User: The target is a TerB family tellurite resistance protein from Bacilli.

Target sequence: MKKLTTEQSFEYYLSSLCMLGMHTINLSDEEIEYEIFEELAIDYPAALSPYTRELLVDNDIIDRELSLLSKQLQTKLFELDGGILWKVKALRTTPEWKEVLRLSDEIKGLIHQQWTDEELDYLLGK

Starting minibinder: MSEEFREKLERVLERAARRYPPEEAERRQAFSLTQYYKLKDPSLSEEEARERAREFIERYRRRKR

Co-folded model of the target and the binder:
Amino acid sequence: MKKLTTEQSFEYYLSSLCMLGMHTINLSDEEIEYEIFEELAIDYPAALSPYTRELLVDNDIIDRELSLLSKQLQTKLFELDGGILWKVKALRTTPEWKEVLRLSDEIKGLIHQQWTDEELDYLLGK
Amino acid sequence: MSEEFREKLERVLERAARRYPPEEAERRQAFSLTQYYKLKDPSLSEEEARERAREFIERYRRRKR
């Protein structure tokens, strides 16, 4: 069975995190619908999966703390997914979404403490 | 399986088919659905989740005919 490469898995992981953060509140309704409720909604289960997290830990791209936070983010997204808060207005206004957005920013912050932008470009094959 | 979950899996399959060449789309479809099943039921092994994903994909392809 053919698998995603480490590079592809990291791209999936990092791109999903970049879609989500406190900046999301300031996007237009159309941008939130597309980026969160179409793109992220499809990507996050795989991008934040145990398989992806373990692969990235095994390759020293993220540590165990980041892996744990990423699991928490996946779980929180799953708890919201398809529920009454799965909509633009709730994303802008609810404490449940605020915690999700804050957690994504925390994870990205830790990644950027570990890796420079140039190093990230290299890990993404740019 | 809830109707919402089934519809989400179908969207995953359709998105991969639109974005990737056929062989890559198949890999991403299998990978993504496997992770969705494990998220839905954490007690599933990797093999069990993969088998459920395979069965779903097969039934989906039959319905599209």

Reply: All structures and binding outcomes described here are computed predictions, not measurements.

User: What does L39M do in the binder's second helix?

Reply: Computed binding stays about level, so the starting design remains the reference. Leu39 rests against the target's Pro45, Gln74 and Phe78. Methionine keeps the proline and phenylalanine contacts and trades Gln74 for Tyr44, suggesting that either hydrophobic side chain suits this patch.

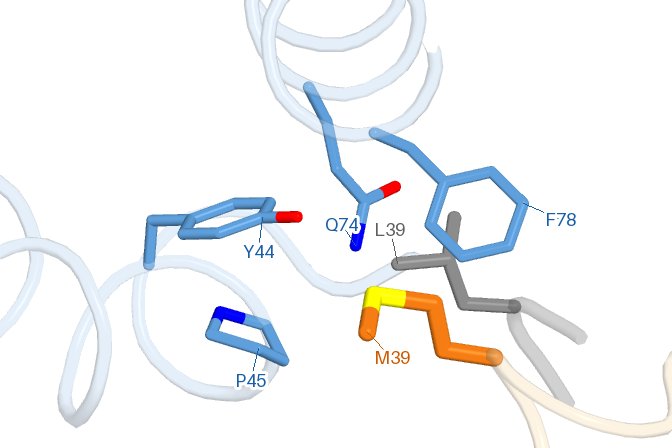
L39M near target Tyr44, Pro45, Gln74 and Phe78, with the old side chain gray, the new one orange and target residues blue. Each close-up shows one of several predicted models, with close polar atoms joined by dashes; only those that persist from model to model count as bonds in the text.

User: And Y36V, in the same helix?

Reply: Computed binding goes down. Tyr36 lies against the target's Pro45 and hydrogen-bonds to the backbone of Ala41 and Ile42. With valine, the binder has no reliably predicted placement, probably because this short side chain lacks both the ring and the hydroxyl.

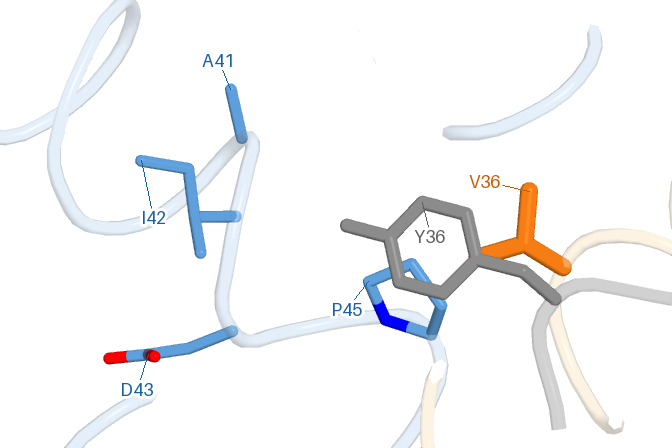
Y36V with target Ala41, Ile42, Asp43 and Pro45.

User: How does R19G fare in the first helix?

Reply: It leaves computed binding essentially unchanged and is not kept. Arg19's salt bridge to target Glu39 disappears, but the binder's Arg18 takes over that partner, which may compensate. Binder Ser32 also gains a hydrogen bond to target Tyr12, while Leu39 exchanges target Gln74 for Tyr44.

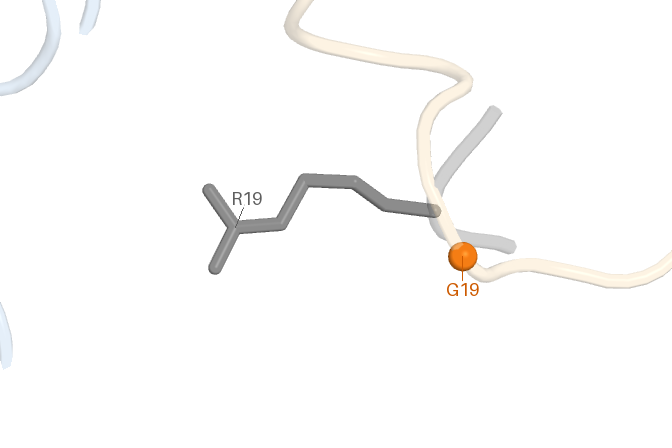
R19G, with the earlier binder overlaid on the new pose.

User: What about Q35L, in the second helix?

Reply: This variant sends computed binding down. Gln35 sits against the target's Ala46 and Ser49, whereas the leucine variant cannot be placed with confidence. A polar amide may suit the serine's surroundings better than a purely hydrophobic group.

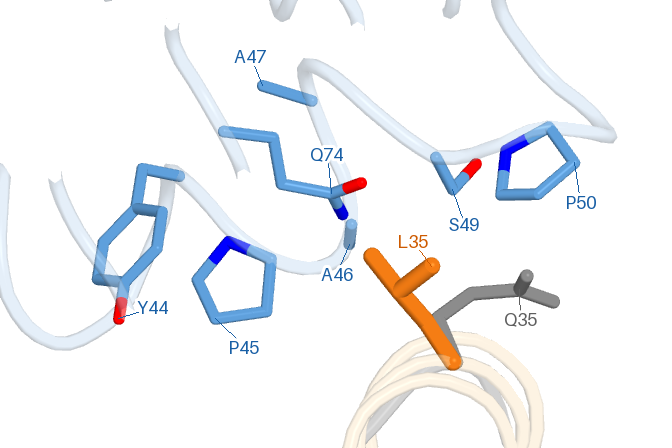
Q35L overlaid on the earlier pose, near target residues including Pro45, Ala46 and Ser49.

User: Back at position 19, what happens with R19W?

Reply: Computed binding goes down, and no dependable pose emerges. Tryptophan cannot replace the salt bridge to target Glu39, but neither can glycine, which is tolerated. The bulky ring is therefore a likelier cause than the lost charge.

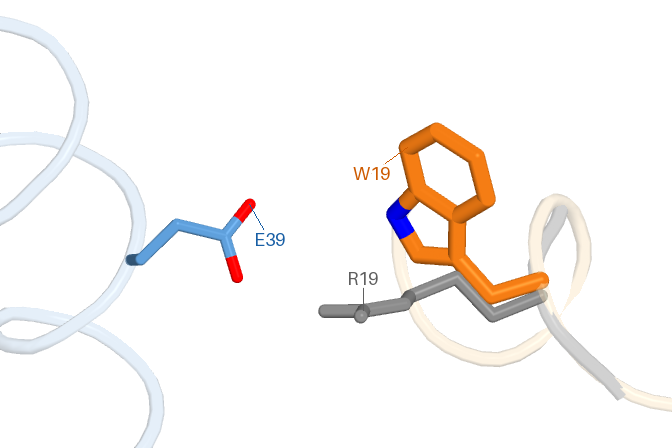
R19W overlaid on the earlier pose, beside target Glu39.

User: What does R15N do, one turn earlier in that helix?

Reply: Computed binding goes up sharply, and this variant becomes the reference. Arg15 forms salt bridges with the target's Glu39 and Asp43 and touches Ile42. Asparagine gives up those bridges and settles against Glu38 and Ile42 as the binder shifts. Binder Ala16 now meets target Ile42, Arg18 pairs with target Glu38, and Arg19 lies against target Tyr34. The shorter, neutral side chain seems to let more of the helix engage.

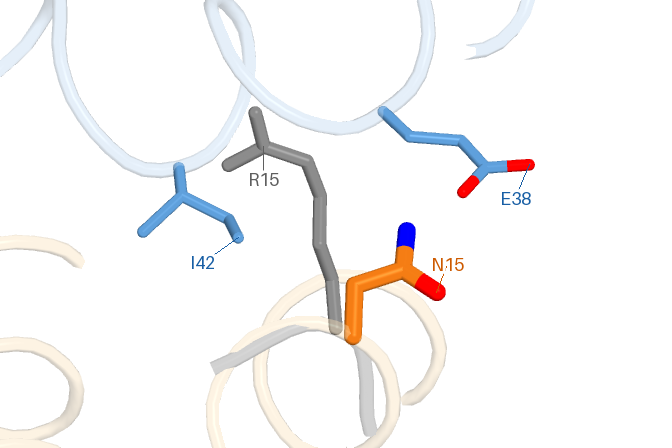
R15N with target Glu38 and Ile42, the earlier binder overlaid on the new pose.

User: With Asn15 in place, how does A30P do in the second helix?

Reply: It brings computed binding down, so alanine stays. Either residue touches target Met1. Elsewhere, binder Tyr20 gains contacts with target Ile42 and Asp43, and Arg27 hydrogen-bonds to target Tyr12, but Arg19 loses a salt bridge to target Glu38. Proline lacks the backbone hydrogen that helices rely on, so strain may outweigh the gains.

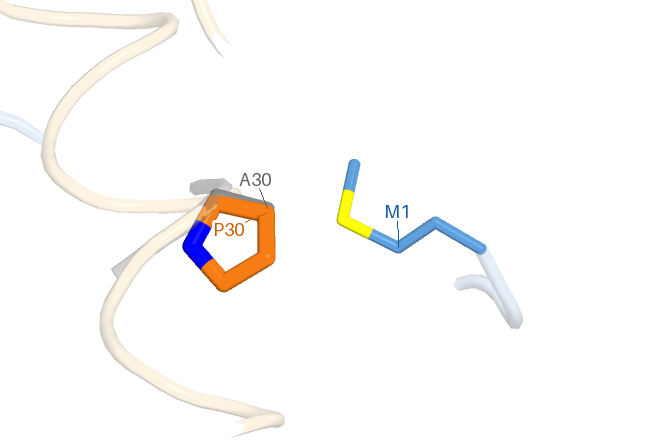
A30P beside target Met1.

User: And K8L, in the first helix?

Reply: Computed binding goes down steeply. Lys8 lies against target Asp81 and forms a salt bridge with it, while the leucine variant has no trustworthy pose. Replacing a positive charge with a hydrocarbon next to that aspartate probably removes an anchor.

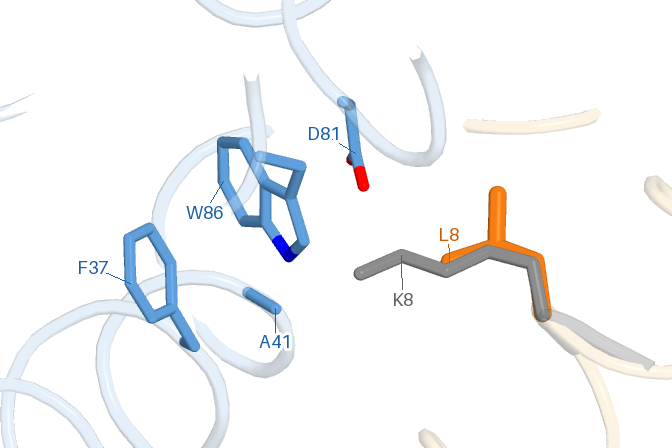
K8L overlaid on the earlier pose, with target Phe37, Ala41, Asp81 and Trp86.

User: What if position 15 changes again, with N15K?

Reply: Computed binding goes far down, and Asn15 is retained. Lysine restores the salt bridges to target Glu39 and Asp43, and the pose shifts. Despite new contacts, such as binder Arg11 with target Ile42, Ala16 leaves that isoleucine, Arg18 loses target Glu38, and Lys8 no longer nestles against target Asp81. Both lysine and arginine here appear to hold the binder in a less favorable position, so a salt bridge is not automatically a gain.

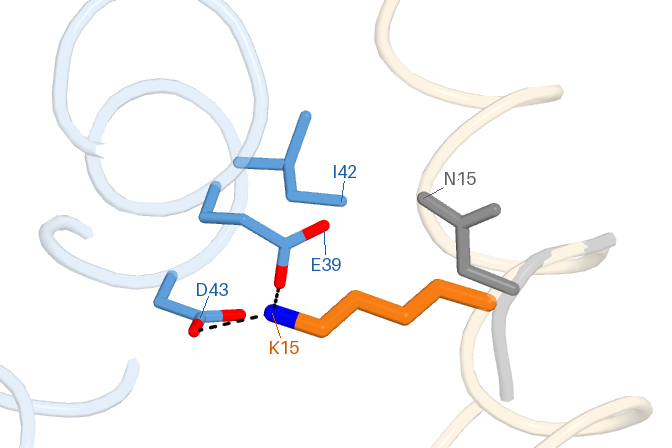
N15K with target Glu39, Ile42 and Asp43, the earlier binder overlaid on the new pose.

User: What comes of E46Y, in the third helix?

Reply: Computed binding goes up, making R15N/E46Y the reference. Neither glutamate nor tyrosine holds a consistent contact with the target, although binder Arg28 newly touches target Ile42. The effect may be indirect, and the contacts do not settle its cause.

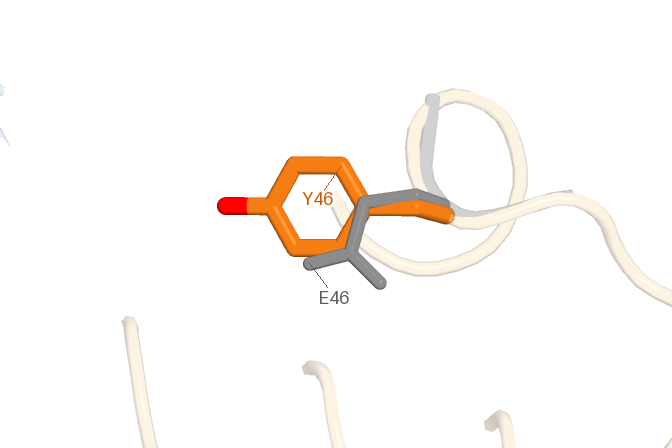
The E46Y substitution on the binder.

User: How about F31L, in the second helix?

Reply: With leucine, computed binding goes up, and the reference becomes R15N/F31L/E46Y. Phe31 contacts the target's Leu4, while leucine reaches both Leu4 and Met1. Binder Ala30 also picks up target Met1. The smaller hydrophobic side chain may fit more comfortably against the start of the target chain.

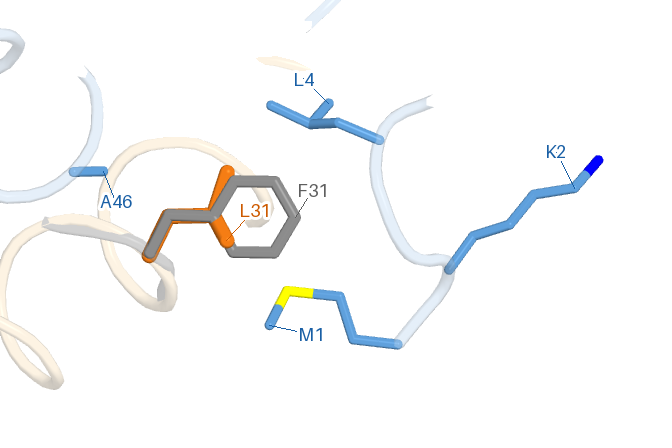
F31L with target Met1, Lys2, Leu4 and Ala46.

User: What does K64Q do near the binder's C-terminus?

Reply: Computed binding holds steady, and the reference stands. Neither side chain has a lasting contact with the target, so this charge seems to matter little.

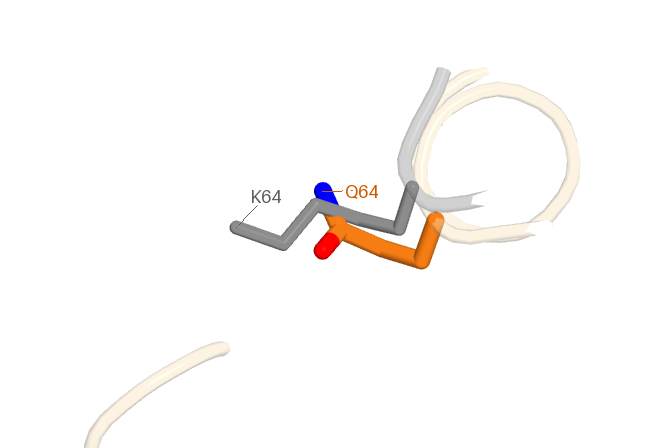
The K64Q substitution on the binder.

User: And the charge reversal R54E, in the third helix?

Reply: There is no appreciable change in computed binding, so Arg54 stays. Neither residue engages the target. Binder Ala30 loses its contact with target Met1, apparently at little cost.

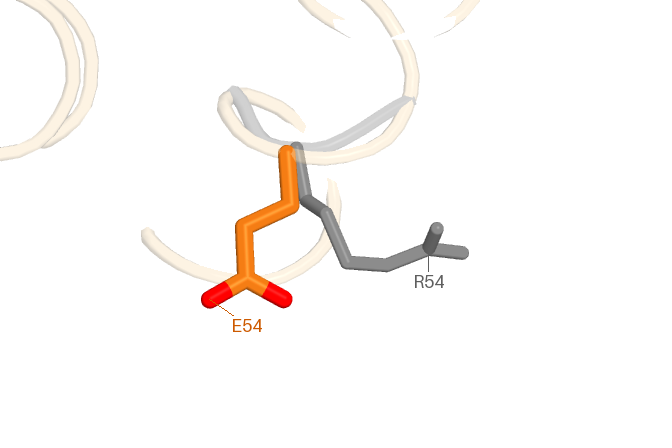
The R54E substitution on the binder.

User: What happens with V12W, in the first helix?

Reply: It drives computed binding down by a large margin. Val12 fits against target Ile42, but with tryptophan the binder's placement becomes uncertain. The large ring probably cannot fit where the compact valine does.

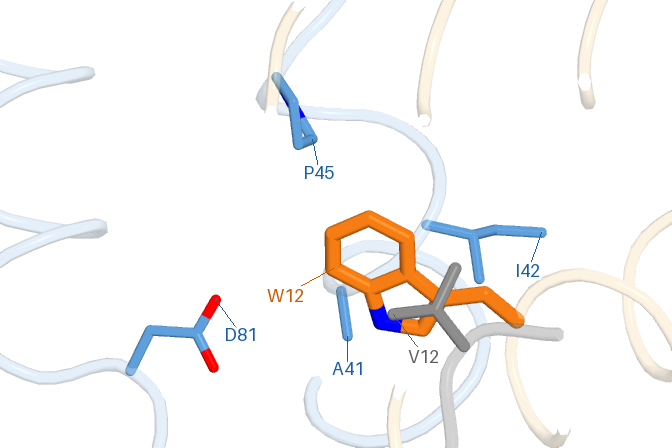
V12W with target Ala41, Ile42, Pro45 and Asp81.

User: How does Y46H compare with the reference?

Reply: Computed binding is about the same, and Tyr46 is kept. Tyrosine only grazes target Met1, and histidine makes no persistent contact. Since both rings serve, the earlier gain may owe more to removing glutamate than to adding tyrosine specifically.

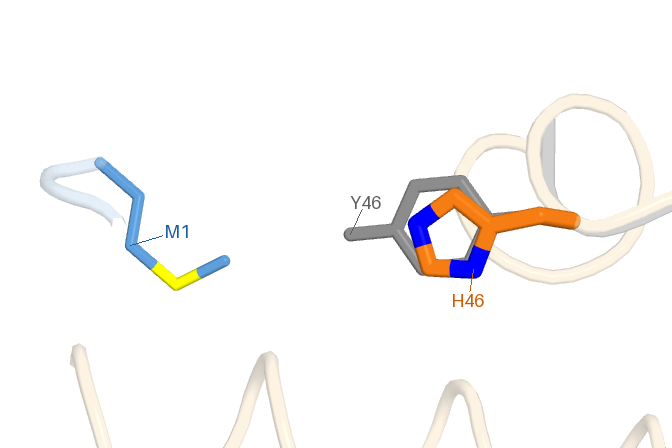
Y46H near target Met1.

User: What does Y36V do on the current reference?

Reply: Computed binding goes down heavily. Here Tyr36 nestles among the target's Tyr44, Pro45, Phe78 and Asp81, hydrogen-bonding to Asp81 and the backbone of Ala41. Valine retains only Pro45. Binder Phe5 also loses target Phe78, though Lys8 gains it. Valine falls short in both backgrounds, which points to a need for tyrosine's reach, its hydroxyl or both.

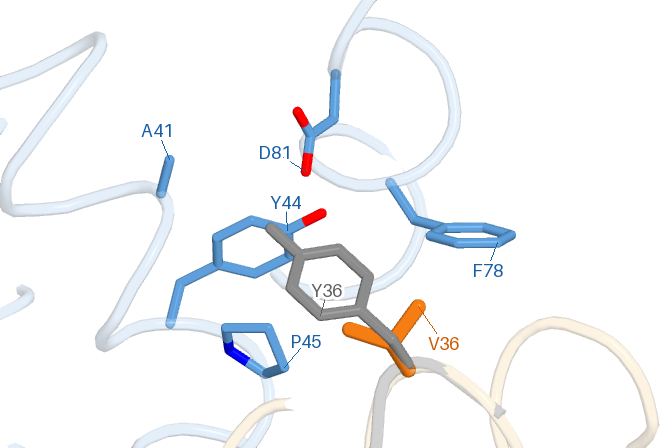
Y36V with target Ala41, Tyr44, Pro45, Phe78 and Asp81.

User: Which design is best overall?

Reply: It is R15N/F31L/E46Y, with computed binding far above the start and a confidently predicted interface.

Final sequence: MSEEFREKLERVLENAARRYPPEEAERRQALSLTQYYKLKDPSLSYEEARERAREFIERYRRRKR

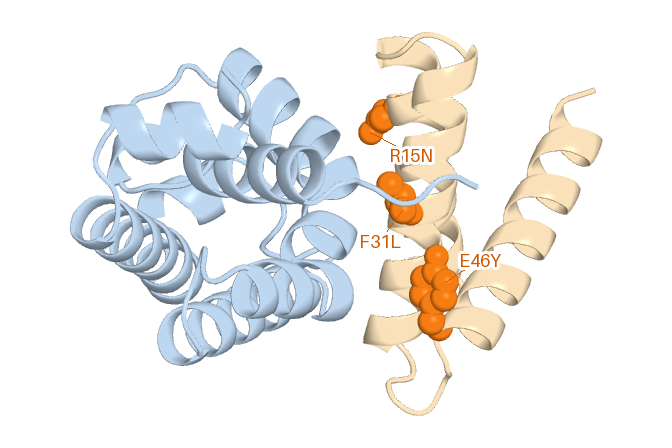
The final complex, with the target pale blue, the binder pale orange and the R15N/F31L/E46Y side chains as orange spheres.

User: What does this target want from a binder?

Reply: The predictions favor a close fit around the target's Ile42, Pro45 and Phe78. On the binder, that means tyrosine at 36 for packing and hydrogen bonds, compact valine at 12, polar glutamine at 35, and leucine or methionine at 39. At 31, leucine is preferred to phenylalanine beside target Met1 and Leu4.

They also favor well-placed positive side chains facing the target's acidic residues. Binder Lys8 meets target Asp81, while binder Arg18, Arg19 and Arg28 form salt bridges across target Glu38, Glu39 and Asp43, although Arg19 is dispensable in the starting design. Position 15 is the exception, where short, neutral asparagine gives the largest predicted gain.

For computed binding, the choices to avoid are arginine or lysine at 15, tryptophan at 12 or 19, leucine at 8 or 35, proline at 30 and valine at 36.